Minibinder mutations against D-ribose pyranase

The target is D-ribose pyranase from Escherichia coli O157:H7.

Target sequence: MKKGTVLNSDISSVISRLGHTDTLVVCDAGLPIPKSTTRIDMALTQGVPSFMQVLGVVTNEMQVEAAIIAEEIKHHNPQLHETLLTHLEQLQKHQGNTIEIRYTTHEQFKQQTAESQAVIRSGECSPYANIILCAGVTF

Starting minibinder: SPPFPPSPELDEEAQALIRMFFRAIRQLERDGDDDERLDRLEDAFYDFMYSGDPRPFREAIVAFYQ

This is the structural model for those sequences.
């Protein structure tokens, strides 16, 4: 029996195959996704699903030990940045671990997405709404 | 928060430009590695979402379809 509420078969499949240290990206509507990377395009229309909706569903199904965020979010999208940090704090309490938050430049962020197991595109239309989730060990 | 339709404060031109943007990046992603064009479109999109000024965004989209 599946543990979570994810109904999308592509997302469920990727999460079930994640090994320790594999990464998964949740991104806004505008992030370029490399052709070599598995793309899961969930964008239905402008703003739907939101970044936080997709992130919430994904983090409910996977153990997260670290997250990578582009530093530009701090100045260009501070409200979402605060919401994201609150979510990660709540998530680490639920998981019983510590989630290490790492900041990179947006250019470095884009380079790292090429090594992820998948990039999940939301319909989010605010800037720099992107995260790389680093998979932890589950029991 | 529950899902809602796209932001209603965006005018009709802005919504149309955003739709054209979505088509453009999906087409480039399907058709090959054109990172420079994807990066330019992404930059124009972020600038539009931050500033609210549709003119540079419109110009970037027109340039893509020429």
């Amino acid at each position: 029996m599946k543990k979570g509420t994810v109904l999308n078969s592509d997302i469920s499949s990727v999460i079930s195959r994640l090994g320790h240290t594999d990464t998964l990206v949740v991104c806004d509507a505008g992030l370029p996704i490399p052709k070599s990377t598995t793309r899961i395009d969930m964008a239905l229309t402008q703003g739907v699903p939101s970044f936080m909706q997709v992130l919430g569903v994904v983090t409910n199904e996977m153990q997260v030990e670290a997250a990578i965020i582009a530093e530009e979010i701090k100045h260009h999208n501070p409200q979402l940045h605060e919401t994201l940090l609150t979510h990660l704090e709540q998530l680490q309490k639920h998981q019983g671990n510590t989630i290490e938050i790492r900041y990179t430049t947006h250019e470095q962020f884009k380079q790292q997405t090429a090594e992820s197991q998948a990039v999940i595109r939301s319909g989010e239309c605010s800037p720099y709404a992107n995260i790389i989730l680093c998979a932890g060990v589950t029991f | 928060s529950p899902p809602f339709p796209p932001s209603p404060e965006l005018d009709e031109e802005a919504q149309a430009l955003i739709r054209m943007f979505f088509r453009a990046i999906r087409q480039l992603e399907r058709d090959g590695d054109d990172d420079e064009r994807l990066d330019r479109l992404e930059d124009a999109f972020y600038d539009f979402m931050y500033s609210g000024d549709p003119r540079p965004f419109r110009e970037a989209i027109v340039a893509f379809y020429q």

All structures and binding effects described here are computed, not measured.

The first variant combines P3A, D39N and E42Q and is predicted to impair binding slightly relative to the starting design, which remains the reference. Binder P3 has no stable contact, but on helix 2, D39 and E42 form salt bridges with target K110. Neutral amides give up that attraction, which may explain the setback, though the variant cannot be placed reliably and no mutation is isolated.

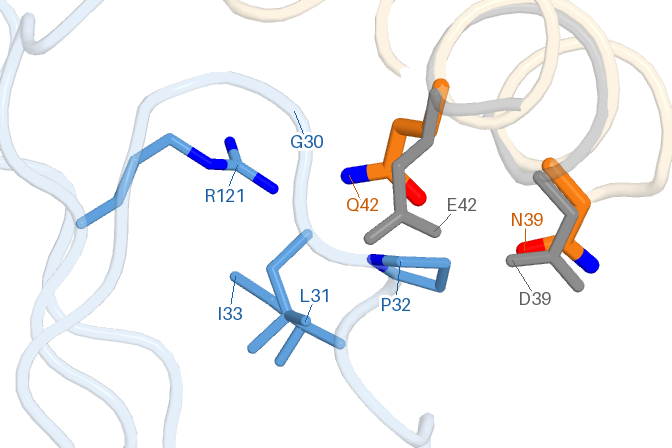
E42Q and D39N near target P32, I33 and R121, with the old binder overlaid on the new pose, old side chains gray, new ones orange and target residues blue. Here and below, any dashes link polar atoms that lie close in one sampled model; only those that persist from model to model count as bonds in the text.

F4W is predicted to leave binding about the same. The binder's loop phenylalanine only grazes target V48, while the larger tryptophan rests against both T45 and V48. The added contact brings no clear benefit, and F4 stays.

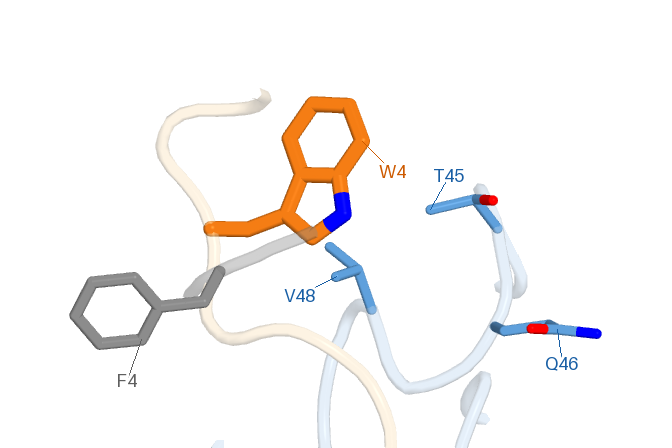
F4W beside target T45, Q46 and V48.

Y46K, on helix 2, is predicted to impair binding and is dropped. The tyrosine hydrogen-bonds to target D28 and N130 and lies against H106, P127 and Y128. Lysine could in principle pair with D28, but the binder's placement becomes uncertain, suggesting that a flexible cation cannot replace the ring and its hydroxyl.

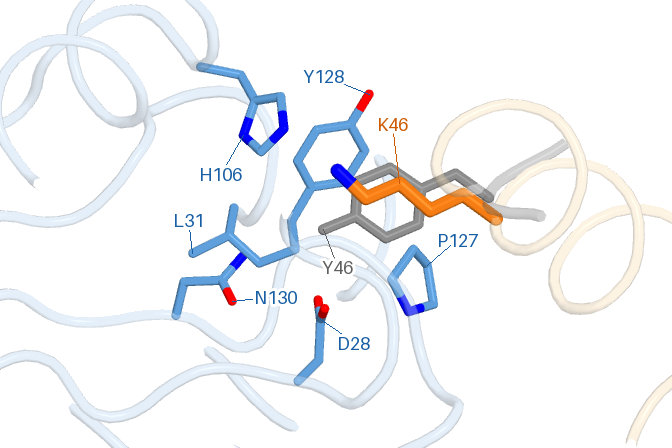
Y46K among target D28, H106, P127, Y128 and N130.

With P6G, predicted binding is essentially unchanged, so the reference stands. The loop proline has no lasting contact, and glycine just brushes target Q79. Binder P3 and F4 gain packing while Q15 and M49 lose interactions, perhaps an even trade by a more flexible loop.

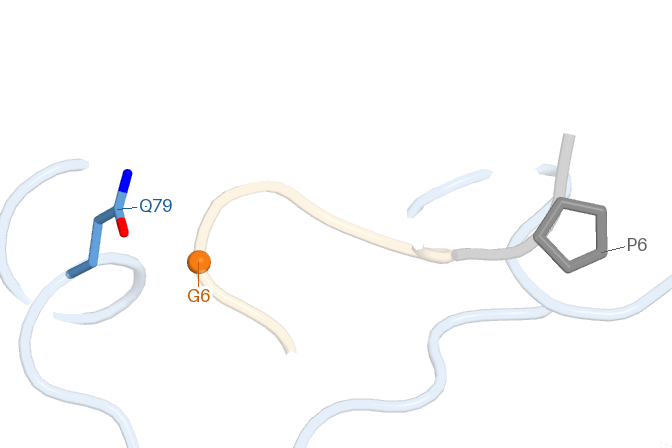
P6G near target Q79, with the old binder overlaid on the new pose.

Together, S7L and R30D are predicted to improve binding. Neither original residue engages the target consistently. In the binder's loop, L7 now leans on target Q46, while D30 on helix 1 forms a salt bridge with target R39 and a backbone hydrogen bond to K35. The added nonpolar surface, the acid facing a basic patch, or both could be responsible. This variant becomes the reference.

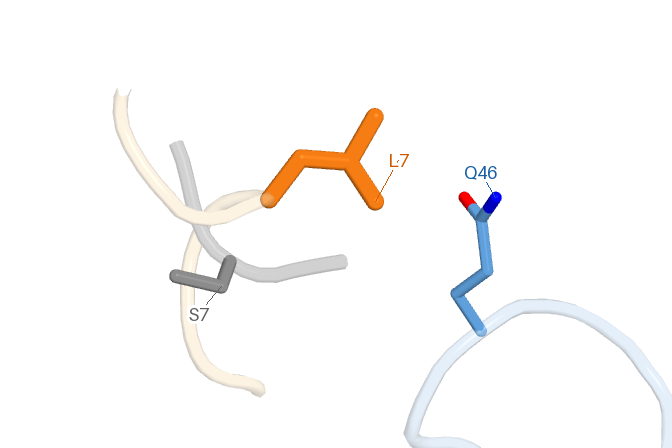
S7L next to target Q46.

The combination of E29P, G32Y and Y46R is predicted to impair binding severely and is discarded. Binder E29 normally pairs with target R39 and R121 and hydrogen-bonds to the I33 backbone, whereas loop residue G32 hardly reaches target K35. No dependable arrangement emerges for the variant. Proline removes the charge and may distort helix 1, and arginine removes the well-connected ring at 46, so several causes are plausible.

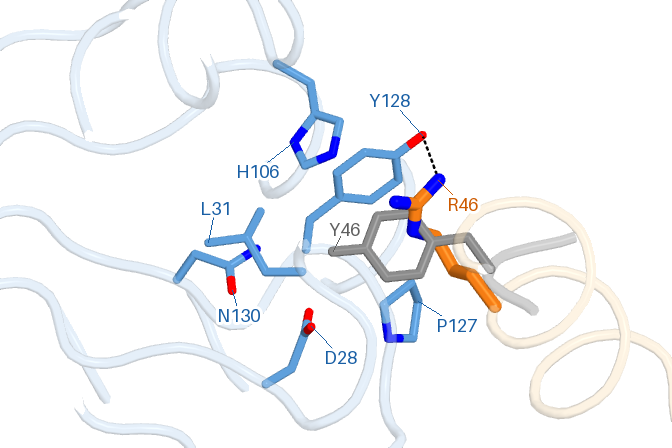
Y46R among target D28, H106, P127, Y128 and N130.

Pairing F4Y with L38Y is predicted to impair binding, and neither is kept. In the reference, F4 has no regular partner and L38, on helix 2, sits against target P32. A bulkier, more polar tyrosine may fit poorly beside that proline, but the modelled complex is too uncertain to show this.

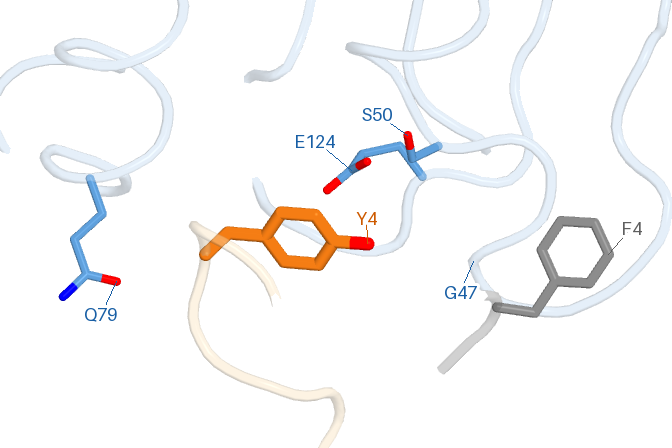
F4Y with target G47, S50, Q79 and E124, the old binder overlaid on the new pose.

Y50W makes no appreciable difference to predicted binding. Either aromatic side chain at this helix 2 position lies against target H76, so the larger ring appears to do the same job. The reference keeps Y50.

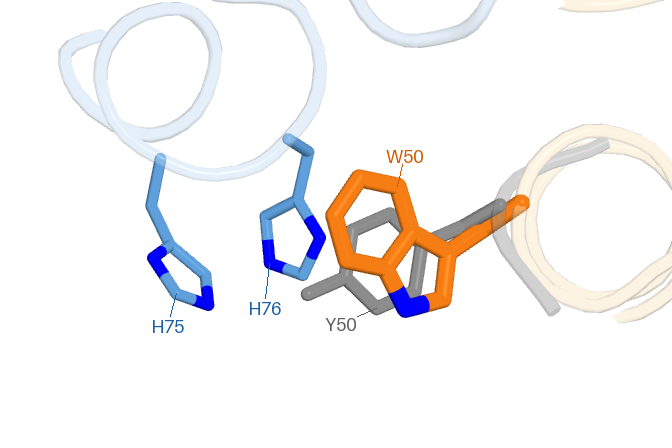
Y50W beside target H75 and H76.

A variant carrying F4N, F22T and E42F is predicted to impair binding greatly and is set aside. Binder F22, on helix 1, had covered target A29, Q46 and C125, while E42 had packed against target P32, hydrogen-bonded to H106 and paired with K110. Threonine offers less surface, and phenylalanine cannot make those polar interactions. Either loss could matter, although the variant has no reliable geometry to inspect.

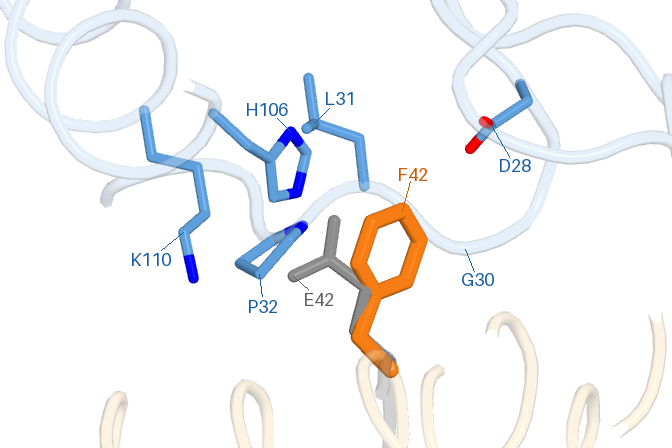
E42F near target P32, H106 and K110.

F4Y with E42L is predicted to impair binding, leaving the reference as it is. The binder's position is again unresolved. Since F4 has no persistent contact to lose, the likelier cause is that leucine can neither hydrogen-bond to target H106 nor pair with K110, but F4Y cannot be excluded.

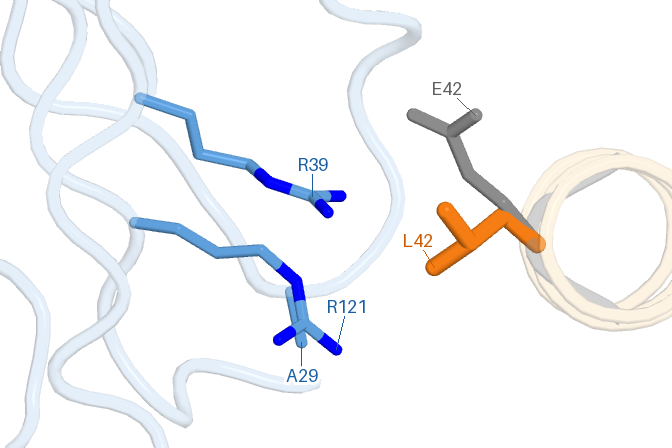
E42L with target A29, R39 and R121, the old binder overlaid on the new pose.

Predicted binding holds level with S1G. The terminal serine has no settled contact, whereas glycine makes a backbone-to-backbone hydrogen bond with target H75. A bond at a mobile chain end may be worth little, and the mutation is not retained.

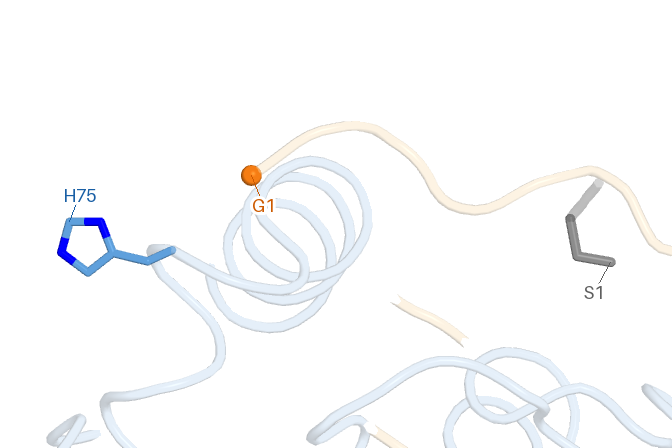
S1G near target H75, with the old binder overlaid on the new pose.

M49L is predicted to improve binding and enters the reference. On helix 2, methionine touches target C125 and P127. Leucine keeps both and adds S126, while binder F45 gains contact with target A29. The branched, less flexible side chain probably fits this target loop more snugly.

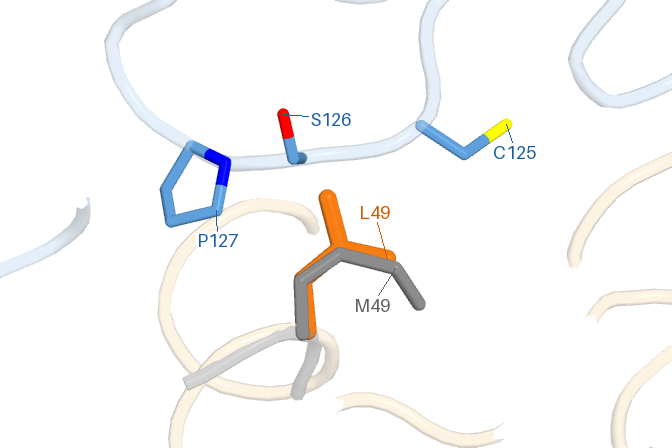
M49L against target C125, S126 and P127.

Combining F45L with the reversal L49M is predicted to impair binding slightly. On helix 2, F45 spans target A29, G30 and C125, but leucine there reaches only A29, and methionine at 49 holds only C125. Thinner packing is a likely cause, though the reversal alone might account for it. F45 and L49 stay.

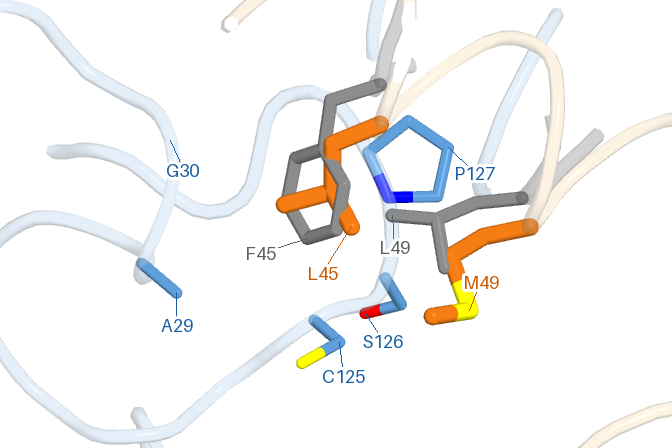
F45L and L49M with target A29, G30, C125, S126 and P127.

F22M, E42Q and Y50W are jointly predicted to improve binding, and all three pass into the reference. Binder M22 reaches target A29 and Q46, where F22 had by now touched only A29. Q42 loses the salt bridge to target K110 but keeps the P32 packing and the H106 hydrogen bond, and W50 extends from target H76 to H75. Broader packing may outweigh the lost charge pair. No mutation can take sole credit: Y50W was neutral alone, and E42Q appeared earlier in a slightly unfavorable combination.

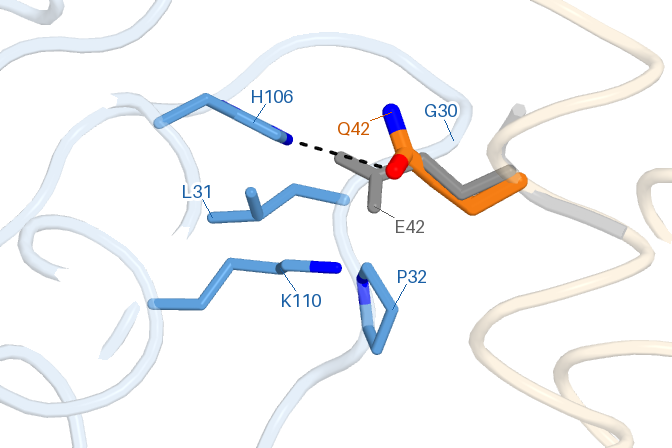
E42Q near target P32, H106 and K110.

Q27I is predicted to have little effect on binding and is not adopted. Neither side chain at this helix 1 position engages the target, and the small contact shifts elsewhere seem to balance out.

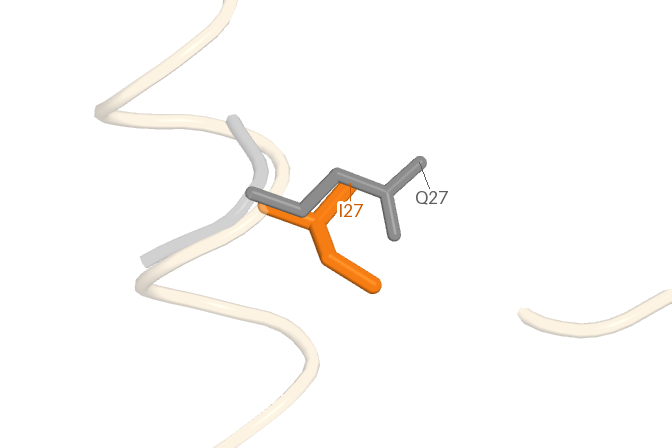
Q27I, with no target residue close enough to draw.

Y46M is predicted to impair binding sharply, so the tyrosine stays. Methionine still touches target P127 and Y128 but loses the hydrogen bonds to D28, N130 and the Y128 backbone, along with packing against D28 and H106. As a lone mutation, it strongly suggests that nonpolar bulk is insufficient in this partly polar site.

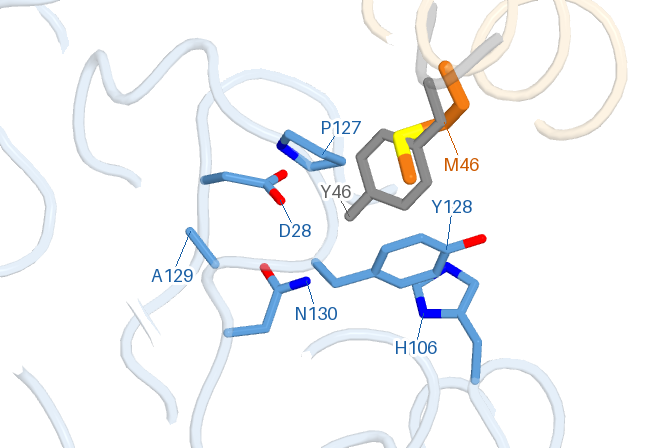
Y46M among target D28, H106, P127, Y128 and N130.

For Q15H, the prediction is roughly unchanged binding, and Q15 is retained. Histidine at this helix 1 position preserves the backbone hydrogen bond to target Q46 and adds side-chain bonding and packing there. Binder L7 and M22 meanwhile lose their hold on Q46, which may cancel the gain.

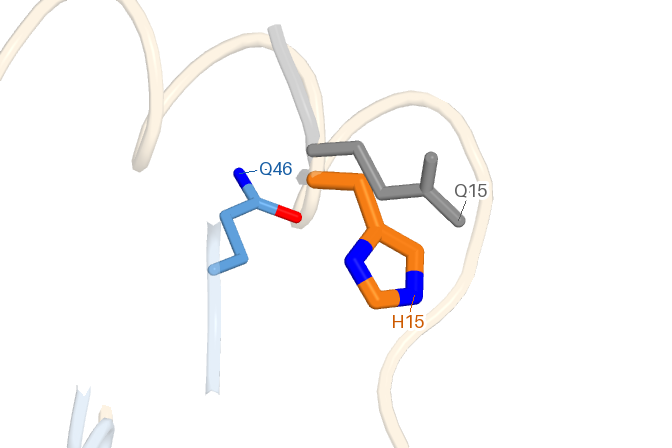
Q15H beside target Q46.

The best design overall carries S7L, F22M, R30D, E42Q, M49L and Y50W. It is predicted to bind far better than the starting design, with moderate confidence in the modelled interface.

Final sequence: SPPFPPLPELDEEAQALIRMFMRAIRQLEDDGDDDERLDRLQDAFYDFLWSGDPRPFREAIVAFYQ

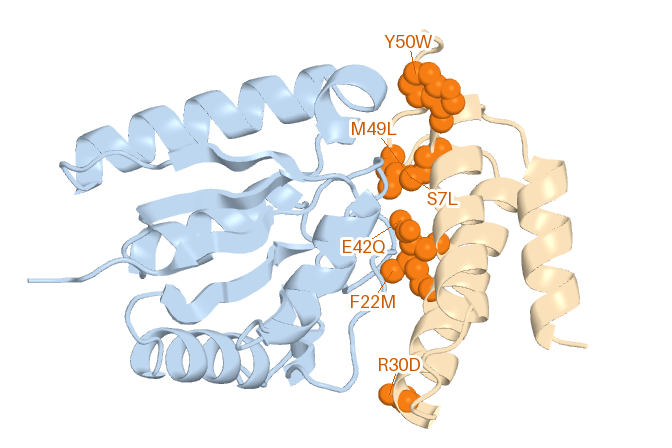
The final complex, with the target pale blue, the binder pale orange and side chains that differ from the start as orange spheres.

The predictions favor a binder whose helix 2 presents tyrosine at 46, with its ring against target H106, P127 and Y128 and its hydroxyl available to D28 and N130. Around it, they favor leucine at 49 against the target's C125 to P127 loop. With less direct support, they also favor phenylalanine at 45 over target A29 and G30, leucine at 38 on P32, and a hydrogen-bonding glutamine or glutamate at 42 facing H106. Either tyrosine or tryptophan at 50 suits target H76.

On helix 1, the favored design places acids at 29 and 30 toward the target's basic patch around R39. Nonpolar M22 and loop residue L7 meet target Q46, although these two and D30 were only introduced in combinations. The clearest thing to avoid is replacing Y46. Nonpolar residues at 42, proline at 29, threonine at 22 and tyrosine at 38 are also suspect, having appeared only in unfavorable combinations. Extra contacts from binder positions 1, 4, 6 and 15 bring no clear predicted gain.